# Fitting a helical minibinder to a DM2 domain-containing protein

How does a small protein grip a surface that is partly oily and partly charged? Our target, a DM2 domain-containing protein, presents hydrophobic side chains among polar groups, lysines and arginines. A binder has to cover the former without stranding the latter away from water or a partner.

The target sequence: MAKTTTKSPAKDGAKSADKSTDAAAEKPAKGKKVAAPKAEGAKPNALQQPLKPSPELAAVVGEASLPRGEVVSKVWEYIKKHELQNPENKREILADDKLKKVFGKDKCTMFEMNKHLAAHLKSA

The starting binder, 83 residues long: QGLSVTEQAILLSIAIMQYIELQFQLQRARDALAAGDGGARKEIRALRRQMRATLREIGRLEREFDRALDREERAERRAAHHQ

Folding the sequences together gives this model.
């Protein structure tokens, strides 16, 4: 019901910071001078950053470092090729032997799948 | 015509990964607050606001994914009728 909260989202600290504020594993847990643009939408640079798949994920998408979009595309192509969507609920993925090693279980929702994919990708 | 199932799945996955990154940032800010960094309160509030916005975007993208699934299923049904 209150849905006008995003009327000026693109205005704040989107300017480029030229410091090494966030380098650490994920985010600027220590950087105070962070102009880190967190929720102003996906940072284009973060989406293009090549990410190295874990050995388990590499069995599905290959060993080359890839941007997230390419990883997701290859995973979805694999899912469709091997008919891994649950026919009774196409939002649910039924893992084969390779994806089971990525998910750690026999099936998961799309949300859970992307959570596992993120855990199996590291900055190259 | 709209985006394919694969294209929608990619958009949805990117949004979900953004949400997960915000969760990691939130945990780090909470750790900083517990370690005595009072400035982390402001960061925690901003991160939670960002997470709510991203969650709304995920919901929107899930609906678009459903529409893409419906289009694909209807196209498959029409193709089966032509056999």

Every structure and every effect on binding here is computed, not measured. Each design is compared with the parent sequence, the best one so far, and all substitutions are in the binder.

## 1. A46S

A46, in helix 2, has no lasting contact with the target. In the model, does A46S tighten or loosen the complex?

Prediction: Neither. Serine finds no steady partner either, which probably explains the indifference. The parent sequence stays.

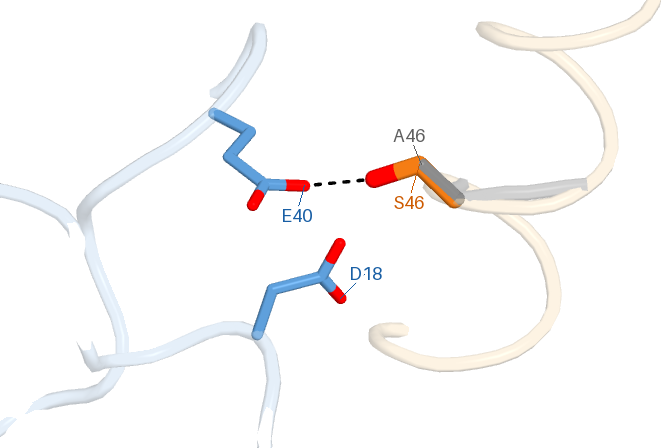
A46S near target D18 and E40, with the old side chain in gray overlaid on the new pose, the new one in orange and target residues in blue. These views use one predicted model apiece and draw its polar contacts as dashes; a bond that most other predictions lack is treated as absent in the text.

## 2. L12F

L12, in helix 1, only grazes target M110. Would L12F make a stronger or a weaker candidate?

Prediction: Neither; it seems equivalent and is not kept. The ring rests against M110 and the binder shifts, apparently for no net benefit.

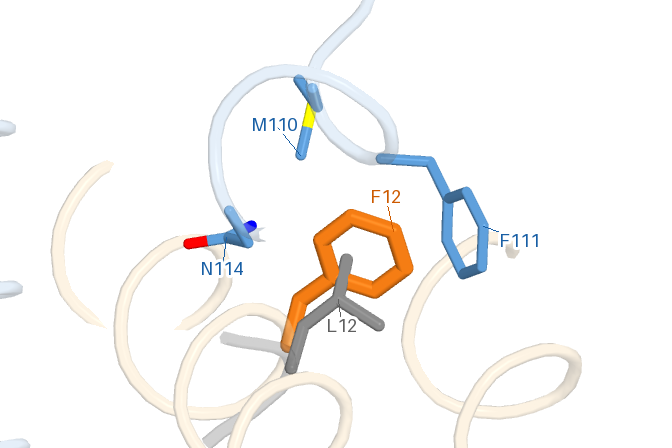
L12F with target M110, F111 and N114.

## 3. Q18R

Q18, in helix 1, makes no persistent target contact. Suppose you might order Q18R: does it bind better or worse?

Prediction: Expected binding is about the same, so we keep the parent sequence. The pose moves, but the added charge finds no lasting partner.

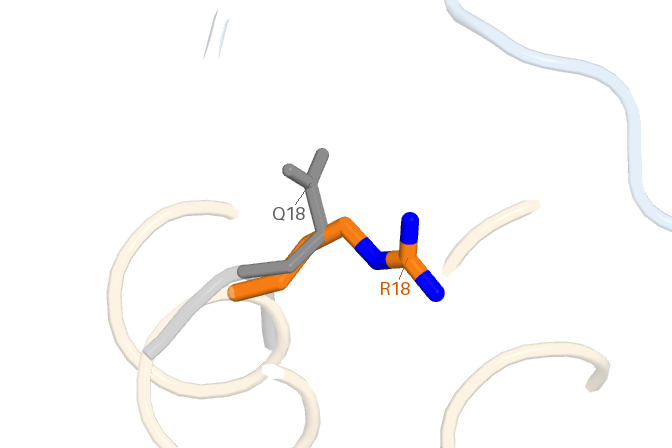
Q18R, with no target residue near enough to draw.

## 4. I10Y and D37A

I10, in helix 1, lies against target V72 and S73, while the binder's loop residue D37 has no steady contact. Do I10Y and D37A tighten or loosen the complex?

Prediction: They loosen the modelled complex and are dropped. Tyrosine meets target G69 and V72, leaving S73, and binder E62 gains a backbone hydrogen bond with target R91. The ring may be too bulky here, though D37A could contribute.

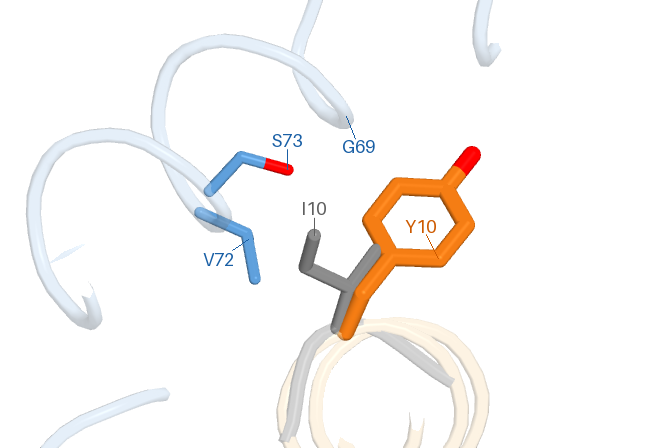
I10Y with target G69, V72 and S73.

## 5. I14T and I16M

In helix 1, I14 touches target L47, and I16 touches target F111 and N114. Would I14T with I16M be a stronger or a weaker candidate?

Prediction: Far stronger in the model, and this becomes the parent sequence. T14 only brushes target V72, but M16 reaches M110 as well as F111 and N114. In the shifted pose, binder I20 also meets F111 and N114, and binder E62 gains a backbone hydrogen bond with target R91. Flexible, unbranched methionine may follow this patch better than isoleucine, although we cannot divide the credit between the substitutions.

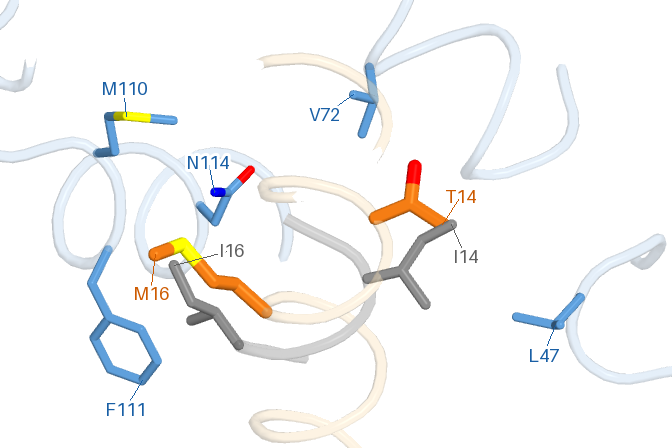
I14T and I16M with target L47, V72, M110, F111 and N114.

## 6. M16T

M16 now spans target M110, F111 and N114. If you order M16T, should you expect better or worse binding?

Prediction: Computed binding drops sharply, so methionine stays. Threonine keeps only N114. As the binder moves, its Y19 and I20 leave target F111, and its M17 leaves target V72. A short, polar side chain probably cannot cover the hydrophobic patch.

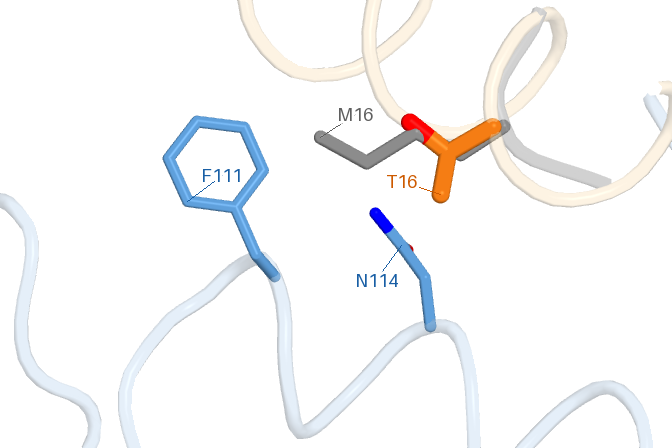
M16T with target F111 and N114.

## 7. L12I

In this parent sequence, L12 sits against target M110. Does L12I, a swap between isomers, tighten or loosen the complex?

Prediction: It greatly loosens the modelled complex and is discarded. Isoleucine touches target M110 and F111, but the pose changes: binder M16 loses M110, and binder Y19 and I20 lose F111. Phenylalanine is tolerated in the starting binder, so branching next to the backbone seems a likelier problem than size.

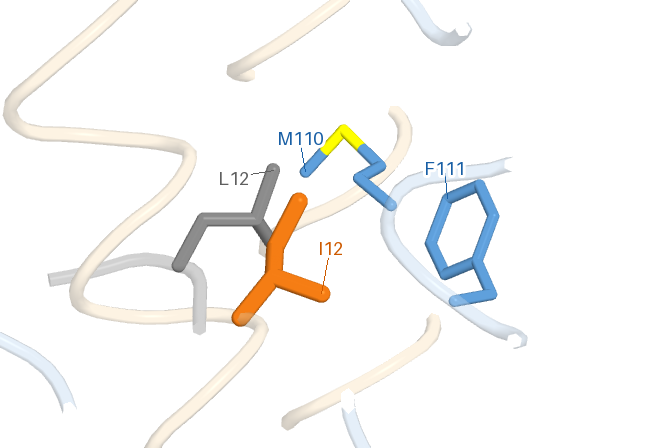
L12I with target M110 and F111.

## 8. A9T

A9, in helix 1, rests its methyl group on target W76. Would A9T be a stronger or a weaker candidate?

Prediction: Much weaker, the model suggests, and the parent sequence stands. Threonine touches target W76 and M110, but the binder shifts, parting its I10 from target V72 and breaking its E62 salt bridge to target R91. The extra bulk plausibly acts as a wedge.

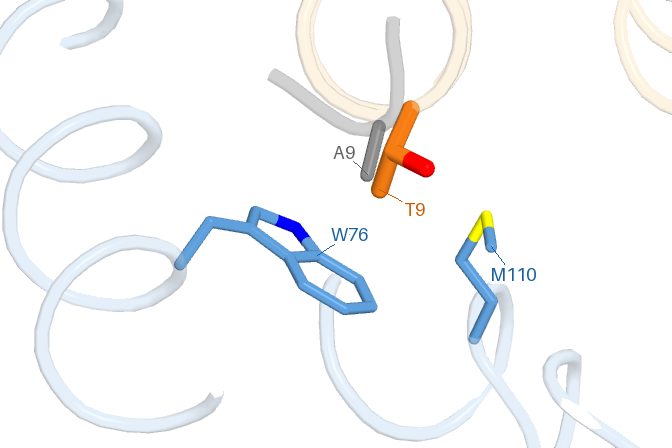
A9T with target W76 and M110.

## 9. S13T and L69N

S13, in helix 1, touches target V72 and hydrogen-bonds to W76 and N114. L69, in helix 2, leans on target K90. Before ordering S13T with L69N, do you expect better or worse binding?

Prediction: Modelled binding is far worse, and neither is kept. T13 retains the W76 hydrogen bond but merely touches N114, while N69 still meets K90. Binder E21 loses its salt bridge to target R68, though binder E73 gains one to K90. The added methyl may disturb the hydroxyl's geometry, but L69N could also be responsible.

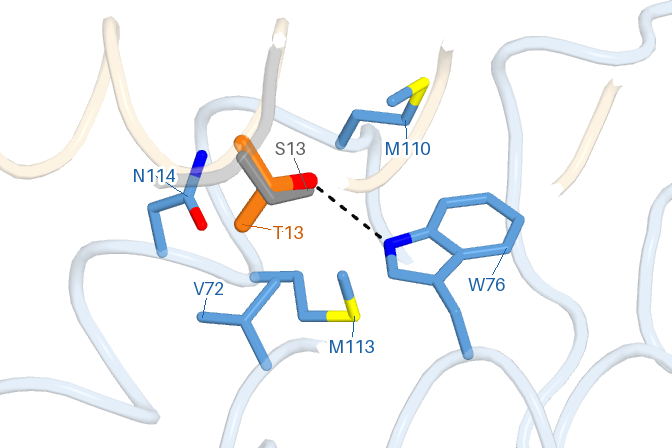
S13T with target V72, W76, M110, M113 and N114.

## 10. I10V and Y19R

In helix 1, I10 contacts target V72, S73 and W76, and Y19 lies against target F111. Do I10V and Y19R tighten or loosen the complex?

Prediction: They loosen it greatly in the model and are set aside. Valine keeps the same partners, whereas arginine has no steady one. Binder M16 also loses target M110, and binder I20 loses F111. Removing the aromatic ring is the likelier cause, though it is not isolated here.

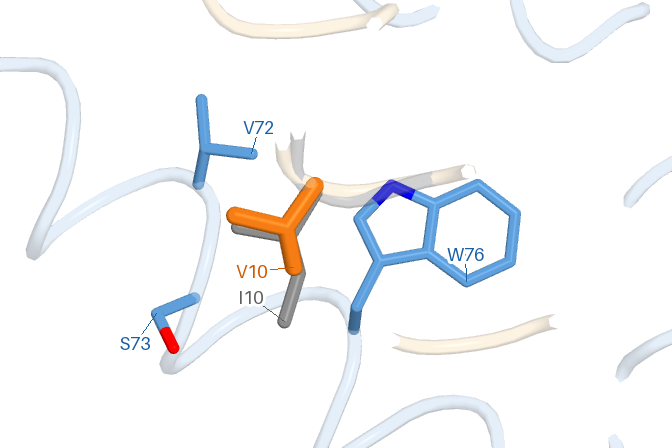
I10V with target V72, S73 and W76.

## 11. F65V

From helix 2, F65 reaches target K90, R91 and M110. Is F65V a stronger or a weaker candidate?

Prediction: Far weaker as computed, so phenylalanine remains. Valine contacts target F111 instead. The binder resettles, its L12 and M16 losing M110 and its S13 losing the hydrogen bond to target W76. The large ring probably braces both helices against the site.

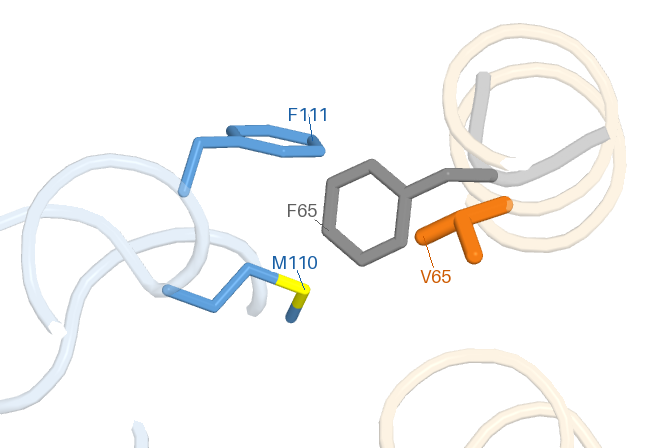
F65V with target M110 and F111.

## 12. I20Y and R48N

I20, in helix 1, nestles against target F111, N114 and K115; R48, in helix 2, has no stable contact. You are considering I20Y with R48N: does it bind better or worse?

Prediction: Expected binding falls steeply, and we drop both. Tyrosine holds only K115, and N48 stays unengaged. Binder M16, M17 and Y19 lose target M110, A118 and F111, respectively. The ring may not fit the space isoleucine occupies, although R48N is not tested alone.

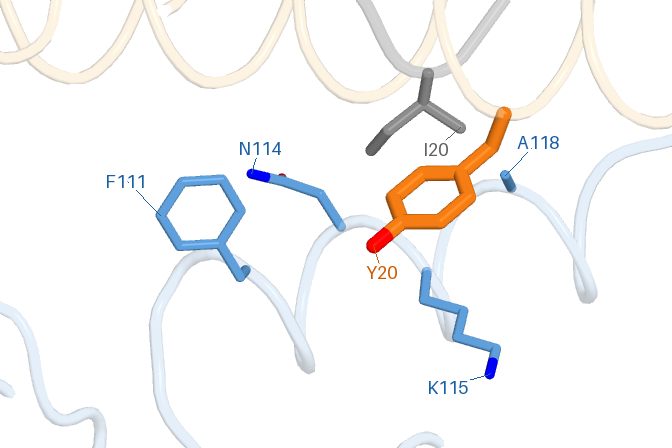
I20Y with target F111, N114, K115 and A118.

## 13. L12I and R52K

L12 touches target M110, while R52, in helix 2, has no regular partner on the target. Does L12I combined with R52K tighten or loosen the complex?

Prediction: The modelled complex is much looser, and the parent sequence stays. K52 remains unengaged. I12 again adds target F111 while binder M16, Y19 and I20 lose contacts. This echoes design 7, so L12I is probably explanation enough.

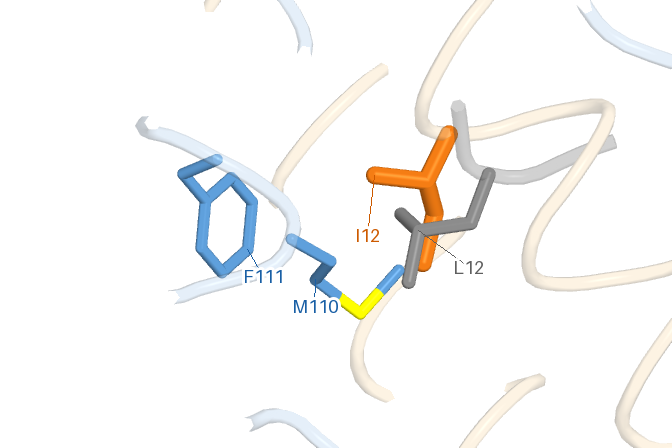
L12I with target M110 and F111.

## 14. Y19L

Y19 sets its ring against target F111. Would Y19L be a stronger or a weaker candidate?

Prediction: Weaker in the model, so tyrosine is retained. Leucine scarcely reaches F111, binder M16 loses target M110, and binder E62 loses its salt bridge to target R91. Together with Y19R, this suggests that an aromatic face suits F111 better than an aliphatic or charged chain.

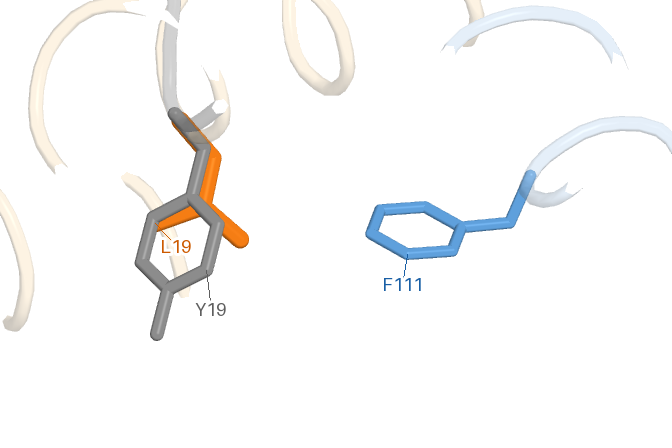
Y19L with target F111.

## 15. A9G

Return to A9, whose methyl group touches target W76. If you order A9G, which removes that group, is binding better or worse?

Prediction: Computed binding improves, and this becomes the parent sequence. The glycine backbone hydrogen-bonds to W76, and binder F65 now reaches that ring too. Binder E21 loses its salt bridge to target R68, and binder E62 its backbone hydrogen bond with target R91. Glycine usually destabilizes a helix, but a closer approach may outweigh that cost, consistent with the penalty for threonine.

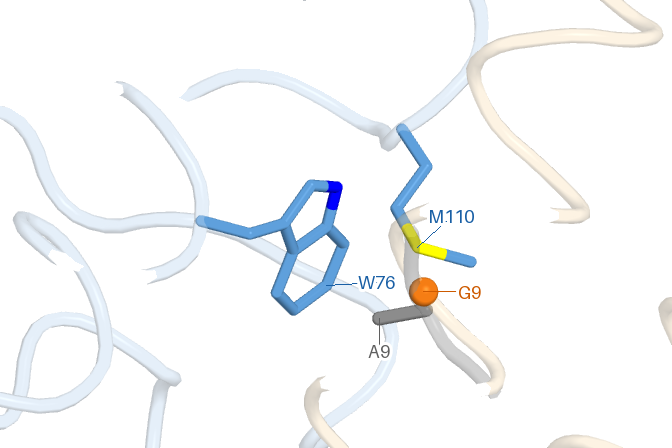
A9G with target W76 and M110.

## 16. M17A and E62W

M17, in helix 1, contacts target R68, N114, L117 and A118. E62, in helix 2, forms a salt bridge with target R91. Do M17A and E62W tighten or loosen the complex?

Prediction: They loosen the modelled complex severely and are not carried forward. Alanine only skims R68, and tryptophan touches target R91 and M110 but cannot pair charges. Lost packing, the lost salt bridge or both could be responsible.

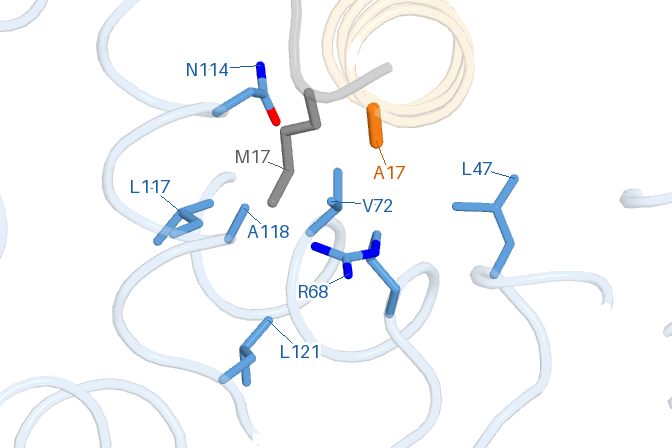
M17A with target L47, R68, V72, N114, L117, A118 and L121.

## 17. G39A and L55R

Neither G39 nor L55, both in helix 2, consistently touches the target. Would G39A with L55R be a stronger or a weaker candidate?

Prediction: It seems equivalent, and the parent sequence stands. The pose shifts, but neither new side chain engages the target, which is presumably why little changes.

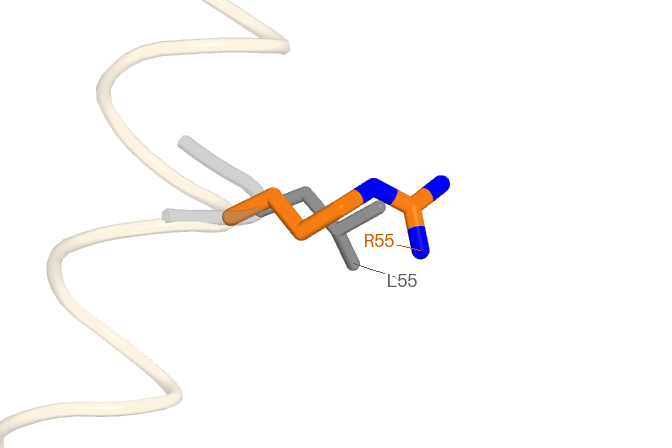
L55R, with no target residue near enough to draw.

## 18. T6V and E21D

In helix 1, T6 rests on target W76, and E21 lightly touches target R68. Should you expect better or worse binding from T6V with E21D?

Prediction: Modelled binding is about the same, and neither is adopted. Valine meets target K80 instead, and aspartate still just brushes R68. These contacts appear to be adaptable.

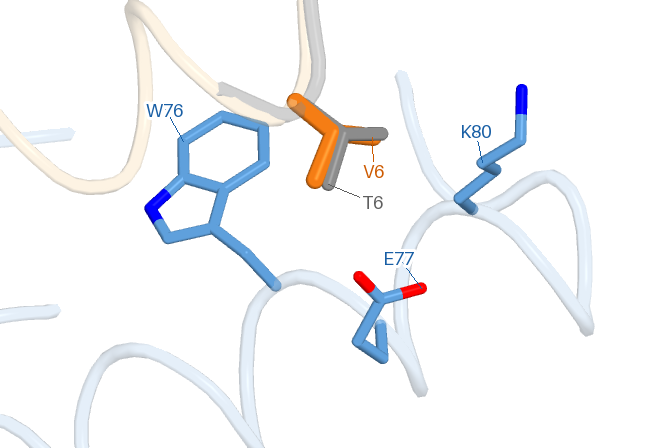
T6V with target W76, E77 and K80.

## What this target wants

The best sequence is design 15, carrying A9G, I14T and I16M. It is predicted to bind far better than the start, and its interface is modelled with confidence.

The final sequence: QGLSVTEQGILLSTAMMQYIELQFQLQRARDALAAGDGGARKEIRALRRQMRATLREIGRLEREFDRALDREERAERRAAHHQ

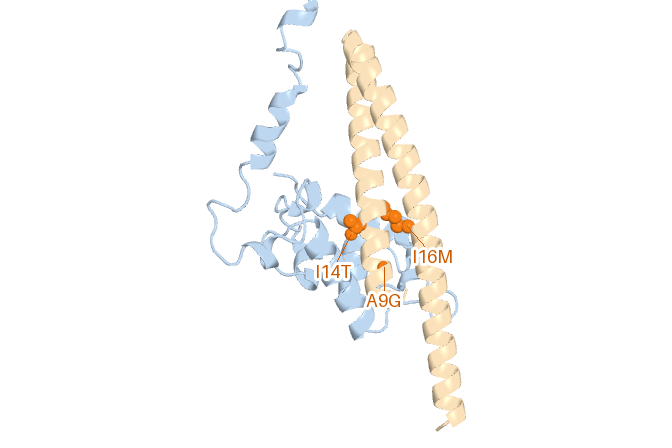
The final complex, with the target pale blue, the binder pale orange and side chains that differ from the start as orange spheres.

Helix 1 carries most of the interface. Beside target W76, the predictions favor glycine at binder position 9. They also support keeping isoleucine at 10, against target V72 and S73, and a small hydroxyl at 13, bonded to target W76 and N114. Over target M110 and F111, they favor leucine at 12, flexible methionine at 16, an aromatic ring at 19 and isoleucine at 20, while methionine at 17 extends toward target L117 and A118.

On helix 2, they favor a large aromatic side chain at 65. Nearby, binder E62 and D66 pair with target R91, and binder E72 with target K90, against which binder L69 also rests. The evidence for positions 10, 13, 14, 17, 20, 62 and 69 comes from paired substitutions, so it is less certain, and 66 and 72 are untested.

What should you avoid? The predictions disfavor added bulk at 9, branching next to the backbone at 12, a short polar side chain at 16, and loss of the rings at 19 and 65. They also advise against judging a substitution by its own contacts alone: A9T and L12I each gain a partner while other binder residues lose theirs, and predicted binding falls sharply.